# Nanobody design against an Erythrobacter aspartate-semialdehyde dehydrogenase

The target is aspartate-semialdehyde dehydrogenase from an unclassified Erythrobacter, possibly just one domain of it. The site is a surface of strands and neighbouring loops that mixes acidic, polar and hydrophobic side chains. The binder is a nanobody (VHH). All structures and effects on binding described here come from computation, not experiment.

Target sequence: MATVAALGLALAACQPSDDPSAKESGAAQTDTGEAPEADAVTLRGDGLAAGAESFYFGAGRSEVEAGVTSALGEPTERGDNAECGAGPVQFTIYPGDLHLNFQDGKLVGWLVQDGNSSPTIRTAQGVGIGTPAQDAAARIDAKPVEGSTLDGEFAAAGDIGGFFRQAGGAKRVTGLYAGTNCFAR

Starting nanobody: QVQLQESGGGLVQAGGSLRLSCTASGRTSGIFRYGWFRQAPGKEREFVATVSRFTDKTDYADSVKGRFTISRDNAKNTVYLQMNSLKPEDTAVYYCAARLFLGSGPSDYYDYWGQGTQVTVSS

This is the structural model for those sequences.
């Protein structure tokens, strides 16, 4: 009589890990569709979300600023750029170096550029400032723009653009943008 | 591309004043912010002052607050650093820098740099 050794593996016991953001931010799409954090901005090619509230390009400045202020805190700077190649632009800058661009009282573009990463300002796929170039390529299909006059420029899925630069010995995302911006091309 | 050219450095006695200038040329419409930095012998480059190209927002290193004033004249594409009450510790090569609407990472948000101008403050 052959005795079969039963391998009793308990599949249960996923101990909660307090290993923090790296797994959850870097893990392949395990958190799709969950509610956005109230203090987060999700970057999109057609606008952005502040917490759970979505704003498309064309949204009123007052509403956009109220939502982003609620998520990120008070703006650090407001001004006007009359020299913008896309016509006059009013801008508001938030903590995390998120720039919002307005024309005629309506959101027309955004730009984020900061030497420090901000974990609360990122695309739905988790791409933000400091993301390694290979991760941006994998997550948002970031591809270099050949012939660009802007150093390191890439184009990504969903009409998001950005910039790669060497930082800390590796090529990383140092800027993300969508819509109308005032780059000198 | 932006080119930056500093001028106005030199030798000055402690307590004296100097005014540095930096003229930007090339595709200057993309400049968002100007900055001044300095590097003393044997030290790392350090931040001195910054000014927005579009607002009057400025910031200063603690070591120069109250003595140095940054300003700009957009019609001339020029940024200035007025340095008063100079101390021997202010001796350094001073660099002008320009930040475009896009950051360049850990180099304190500046994309273009001048060649520098020497400031020497004697006792």
């Amino acid at each position: 009589m052959a005795t079969v050794a039963a391998l009793g593996l308990a599949l249960a016991a996923c101990q909660p890990s307090d290993d923090p953001s790296a797994k959850e931010s870097g893990a392949a799409q395990t958190d799709t569709g969950e509610a956005p954090e109230a203090d987060a901005v999700t970057l999109r090619g057609d606008g952005l979300a502040a917490g759970a509230e979505s704003f498309y390009f064309g949204a009123g400045r007052s509403e956009v600023e109220a939502g982003v202020t609620s998520a990120l805190g008070e703006p650090t700077e407001r001004g006007d750029n009359a020299e913008c190649g896309a016509g006059p632009v009013q801008f508001t800058i938030y903590p995390g170096d998120l720039h919002l661009n307005f024309q005629d009282g309506k959101l027309v573009g955004w730009l984020v550029q900061d030497g420090n990463s901000s974990p609360t300002i990122r695309t739905a796929q988790g791409v933000g400032i400091g993301t390694p170039a290979q991760d941006a390529a994998a997550r948002i299909d970031a591809k270099p723009v050949e012939g660009s006059t802007l150093d390191g420029e890439f184009a990504a899925a969903g009409d998001i653009g950005g910039f790669f630069r060497q930082a800390g010995g590796a090529k990383r995302v140092t800027g993300l943008y969508a819509g109308t911006n005032c780059f000198a091309r | 591309q932006v080119q930056l050219q500093e001028s106005g450095g030199g030798l000055v006695q402690a307590g004296g004043s100097l005014r540095l200038s930096c003229t930007a040329s090339g595709r200057t419409s993309g400049i968002f912010r100007y900055g001044w930095f300095r590097q003393a012998p044997g030290k790392e480059r350090e931040f001195v002052a910054t000014v927005s190209r579009f607002t009057d927002k400025t910031d200063y290193a603690d070591s120069v607050k109250g003595r140095f004033t940054i300003s700009r004249d957009n019609a001339k594409n020029t940024v200035y650093l007025q340095m008063n009450s100079l101390k021997p510790e202010d001796t350094a090569v001073y660099y002008c820098a320009a930040r475009l609407f896009l950051g360049s990472g850990p180099s304190d948000y500046y994309d273009y740099w001048g060649q520098g101008t020497q400031v020497t403050v004697s006792s």

Numbering is sequential along each chain and follows no antibody scheme. At the start, the nanobody's R33, R53 and R99 form salt bridges with target E77, E83 and D97, respectively, and its F32 rests on target F91, I93 and H99. Each variant is made from and compared with the template, the best design so far.

## 1. S29L

Binder S29, in CDR1, only grazes target A184. With leucine here, predicted binding is essentially unchanged, and the template stays. L29 brushes target E83 instead, probably burying too little surface to matter.

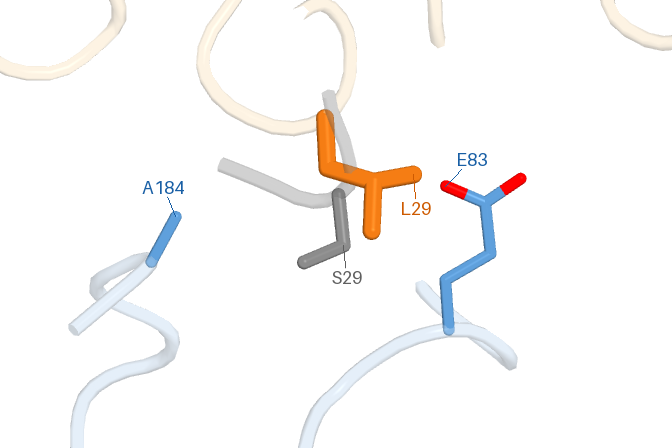
Close-up of S29L with target E83 and A184, showing the old side chain in gray, the new one in orange and target residues in blue. Throughout, dashed lines are the polar contacts of just the one model drawn; the description keeps to bonds found in a majority of the models.

## 2. G103D

In CDR3, binder G103 hydrogen-bonds through its backbone to target Q113. The aspartate variant ranks worse and has no reliable pose. Adding a side chain may crowd this close backbone approach or restrict the loop's shape.

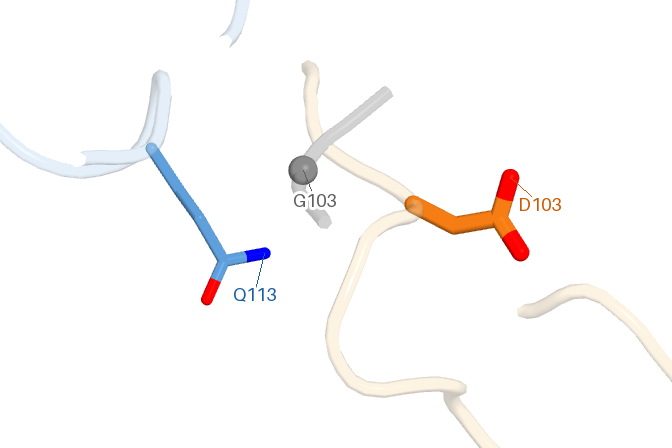
G103D with target Q113.

## 3. T55I

Binder T55, in CDR2, hydrogen-bonds to target E77 and packs against it. The predicted effect of isoleucine is negative, and the complex cannot be placed with confidence. Isoleucine keeps threonine's branching but is larger and has no hydroxyl to offer the carboxylate, which may explain the loss.

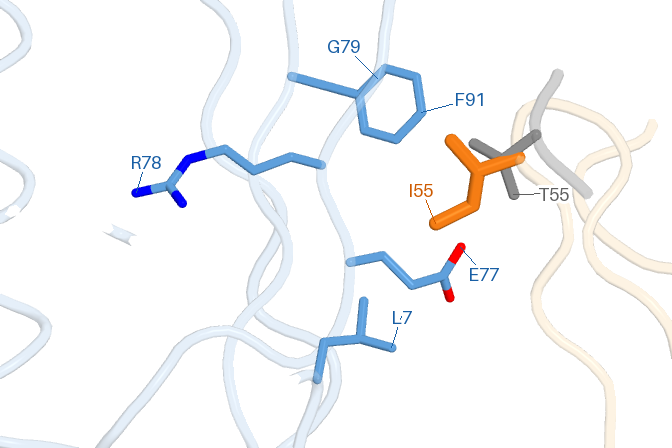
T55I with target L7, E77, R78, G79 and F91.

## 4. K57R

Binder K57, also in CDR2, lies against target E77. Arginine preserves the charge, yet predicted binding is reduced. The pose is uncertain, so the contacts offer no explanation.

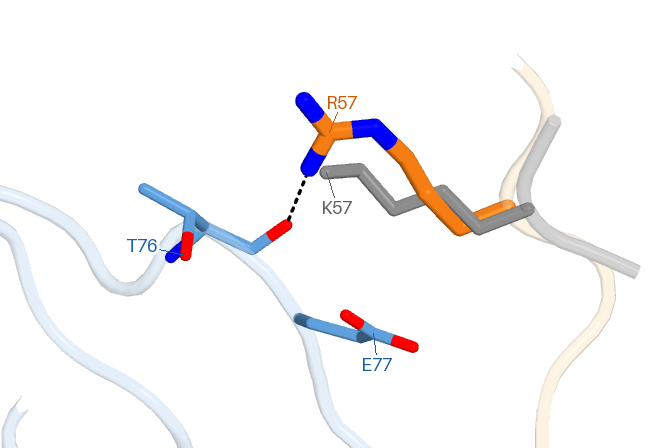
K57R with target T76 and E77.

## 5. F54S

The ring of binder F54, in CDR2, rests on target N81 and F91. Replacing it with serine makes the modelled interaction weaker, with no dependable pose. Serine is probably too small to cover the surface that the ring buries.

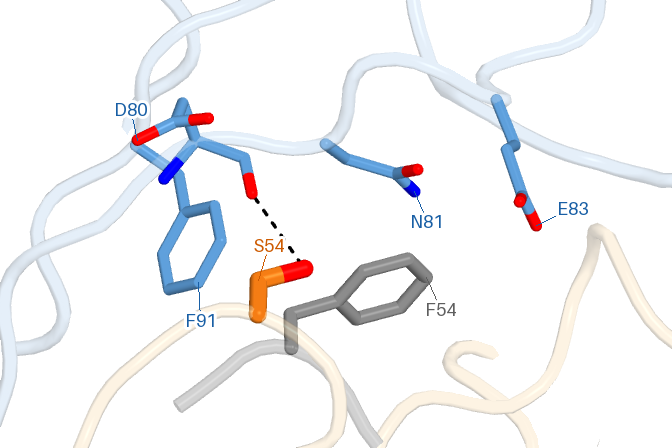
F54S with target D80, N81, E83 and F91.

## 6. T55L

Leucine takes the place of binder T55, a hydrogen-bond and packing partner of target E77. This variant ranks worse, and its placement is unreliable. Like isoleucine, leucine brings extra hydrocarbon next to a charged group that presumably prefers a hydroxyl.

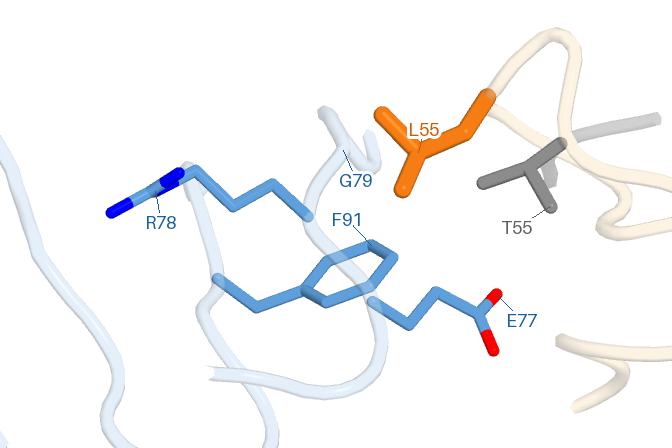
T55L with target E77, R78, G79 and F91.

## 7. G103K

Lysine replaces binder G103, whose backbone bonds to target Q113. Predicted binding is reduced, and no convincing pose emerges. Since both charges fare poorly, the likelier problem is having a sizeable side chain here at all.

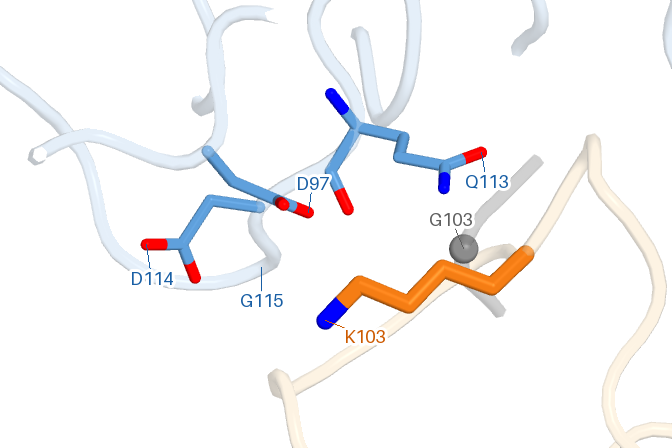
G103K with target D97, Q113, D114 and G115.

## 8. T55Q

This variant puts glutamine at binder position 55, where threonine bonds to target E77. The predicted effect is negative, with the pose left in doubt. Glutamine can donate hydrogen bonds, so polarity alone seems insufficient, and its donor may sit too far from the backbone.

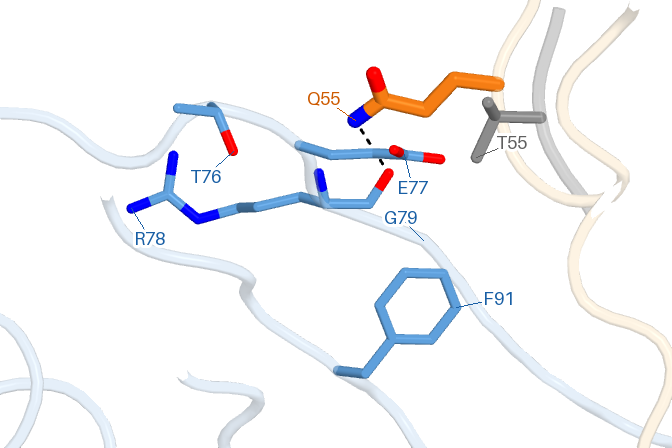
T55Q with target T76, E77, R78, G79 and F91.

## 9. F54Q

Binder F54, which packs on target N81 and F91, becomes glutamine. The modelled interaction gets weaker and lacks a trustworthy pose. Although longer than serine, a flexible polar side chain is probably a poor substitute for a broad ring against F91.

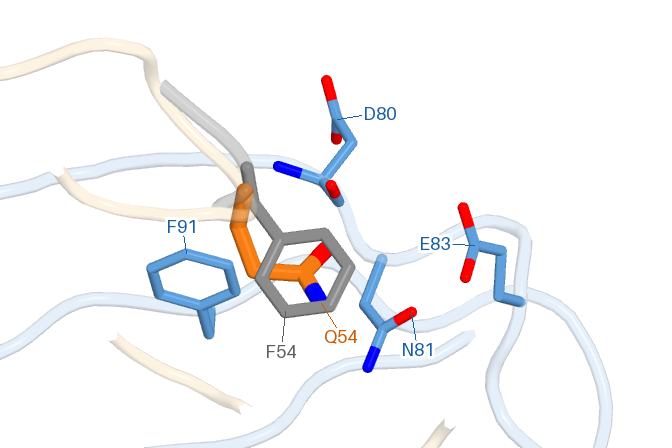
F54Q laid onto the template's pose, with target D80, N81, E83 and F91.

## 10. F101Y

Binder F101, in CDR3, makes a backbone hydrogen bond to target Q113. With tyrosine, predicted binding is greatly improved, and this variant becomes the template.

Y101 keeps that bond, adds hydrogen bonds to target N101 and N181, and packs on L111, N181, C182 and F183. Elsewhere, binder T55 gains packing on target F91, and binder K57 on target T76. The added hydroxyl probably anchors the ring between the asparagines, seating it against the hydrophobic side chains nearby.

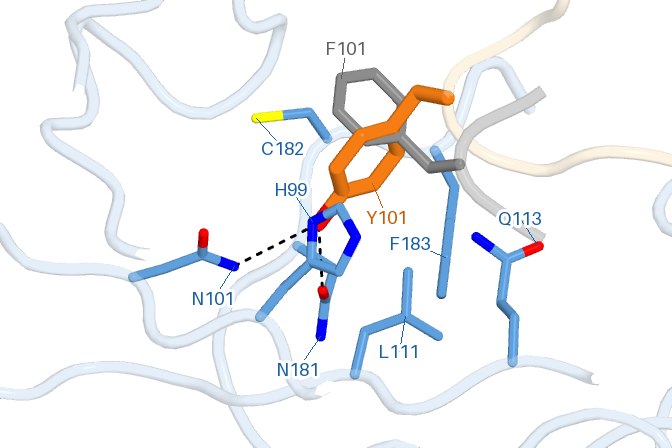
F101Y with target H99, N101, L111, Q113, N181, C182 and F183.

## 11. S107E

In CDR3, binder S107 packs on target D97 and shares a backbone-to-backbone hydrogen bond with D114. The glutamate variant ranks worse than the Y101 template. E107 still has a backbone bond to D114 and packs against it, but this brings like charges close together. Repulsion is the likely cost.

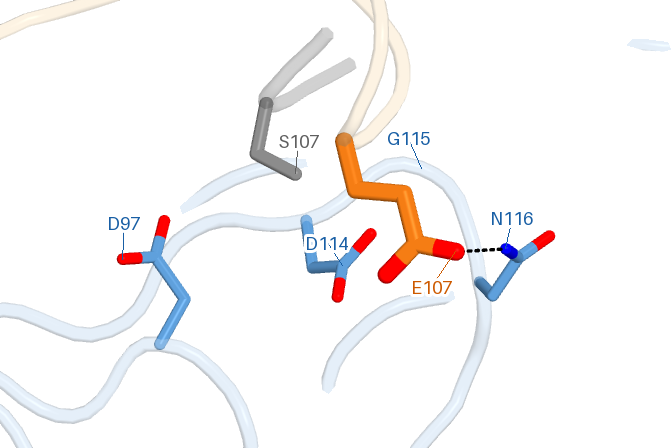
S107E with target D97, D114, G115 and N116.

## 12. T55F

Binder T55 now packs on target F91 as well as E77, and still hydrogen-bonds to E77. Phenylalanine here has a strongly negative predicted effect, and no pose can be trusted. The ring removes the hydroxyl and is probably much too bulky for the space.

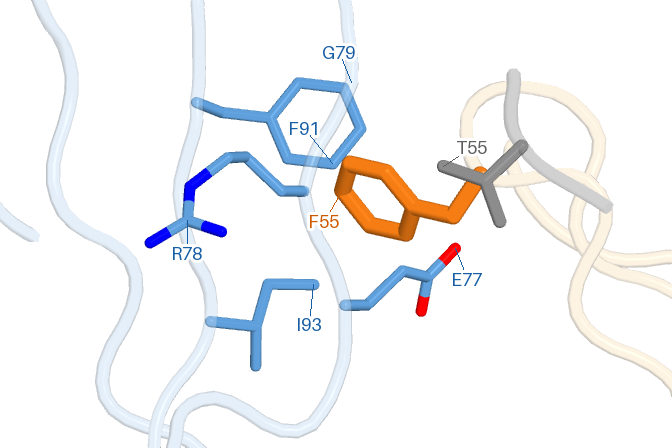
T55F laid onto the template's pose, with target E77, R78, G79, F91 and I93.

## 13. G105F

Binder G105, in CDR3, makes only glancing contact with target D114. Phenylalanine leaves predicted binding about the same and is not carried forward. F105 does pack on target I129, A167 and T174, but the contacts do not reveal why this brings no gain.

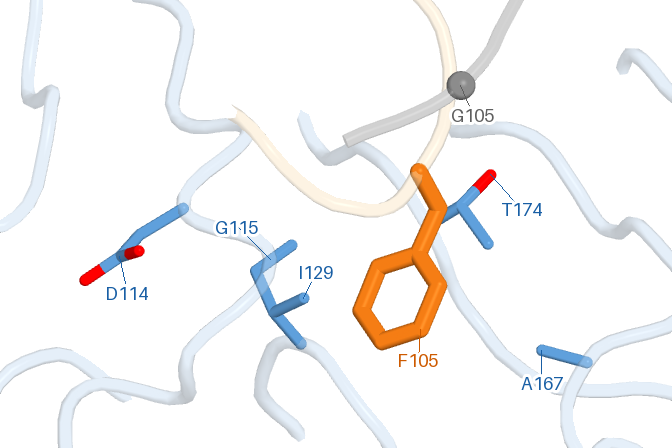
G105F with target D114, G115, I129, A167 and T174.

## 14. L102P

Binder L102, in CDR3, sits against target L150, F163 and F183. The modelled interaction gets stronger with proline, and P102 joins Y101 in the template.

P102 still packs on both phenylalanines but no longer reaches L150. The backbone bond from binder Y101 to target Q113 also goes, as does binder K57's packing on target T76. These losses do not account for the gain. One possibility is that proline stiffens CDR3 in a shape that suits the site.

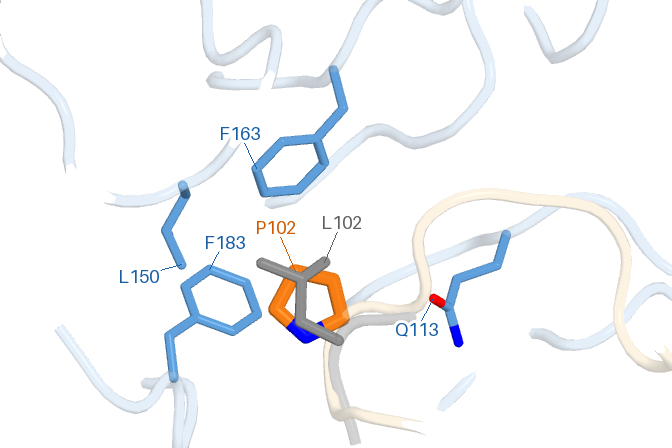
L102P with target Q113, L150, F163 and F183.

## 15. G30A

In CDR1, binder G30 lightly touches target A184. The alanine variant ranks far worse. A30 makes the same faint contact, which leaves the drop unexplained, though the loop may need a backbone conformation that glycine adopts more easily.

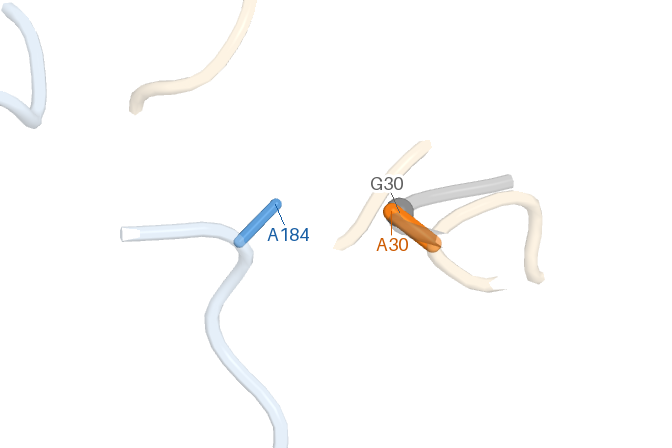
G30A with target A184.

## 16. T55S

Serine replaces binder T55, which bonds to target E77 and packs on E77 and F91. Predicted binding is improved, and S55 enters the template.

S55 keeps both interactions with E77 but gives up F91, while neighbouring binder F54 gains a backbone-to-backbone hydrogen bond with target D80. Removing the methyl group may let CDR2 settle closer. A need for a small hydroxyl-bearing residue would also fit the losses with isoleucine, leucine, glutamine and phenylalanine.

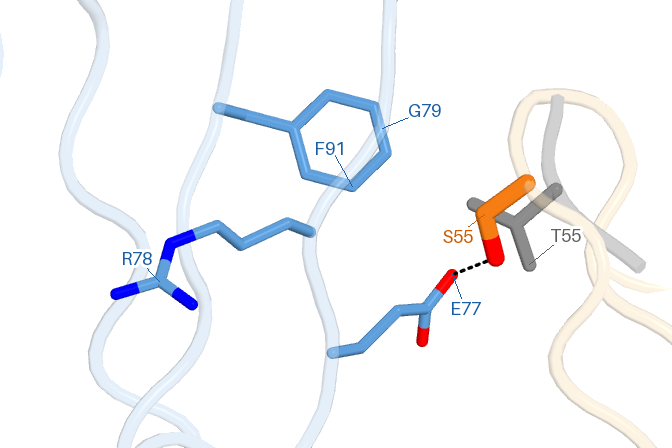
T55S with target E77, R78, G79 and F91.

## 17. F54L

Binder F54 now packs on target N81, E83 and F91, and its backbone bonds to D80. The predicted effect of leucine is negative, so phenylalanine stays.

L54 retains the D80 bond and the packing on N81 and F91 but loses E83. Binder Y101 also loses its hydrogen bond to target N101. Together with the serine and glutamine variants, this suggests that the ring's size and flatness matter beyond simple hydrophobicity.

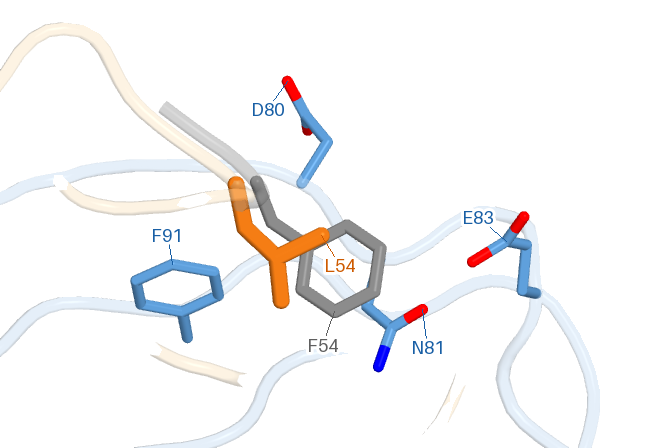
F54L with target D80, N81, E83 and F91.

## The resulting design

The best design is the variant from section 16, which carries F101Y, L102P and T55S. It ranks far better than the starting nanobody, and its interface is predicted with confidence.

Final nanobody: QVQLQESGGGLVQAGGSLRLSCTASGRTSGIFRYGWFRQAPGKEREFVATVSRFSDKTDYADSVKGRFTISRDNAKNTVYLQMNSLKPEDTAVYYCAARLYPGSGPSDYYDYWGQGTQVTVSS

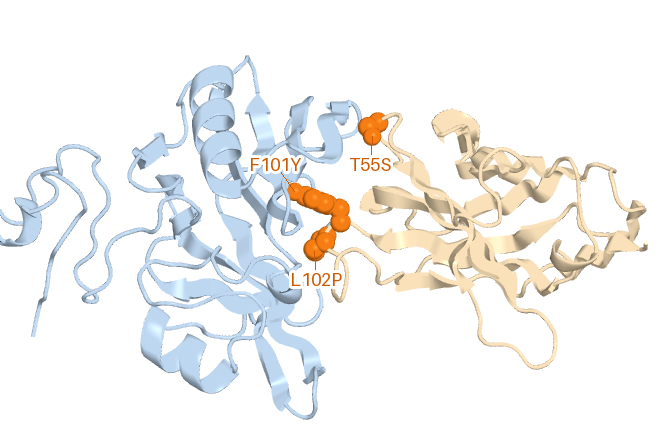
The whole final complex, with the target in pale blue, the binder in pale orange and the side chains that differ from the start as orange spheres.

## What the predictions favor at this site

In CDR3, the predictions favor tyrosine at binder position 101, the source of the largest gain. It hydrogen-bonds to target N101 and N181 and packs on H99, L111, C182 and F183. Beside it, they favor proline at 102 against target F163 and F183, and glycine at 103 with its backbone bonded to Q113.

In CDR2, they favor phenylalanine at 54, covering target N81, E83 and F91, and a small hydroxyl-bearing residue at 55 for target E77, with serine ahead of threonine. Lysine is preferred to arginine at 57.

The final model also holds the salt bridges from binder R33, R53 and R99 to target E77, E83 and D97, the packing of binder F32, and hydrogen bonds from binder S52 and S104 to target E77 and R165. These binder positions are not varied, so their individual value is untested.

The predictions argue against larger side chains at binder position 55, smaller non-aromatic ones at 54, charged ones at 103, an acid at 107 beside target D114, and even alanine in place of G30. Extra hydrophobic bulk at 29 or 105 brings no predicted benefit.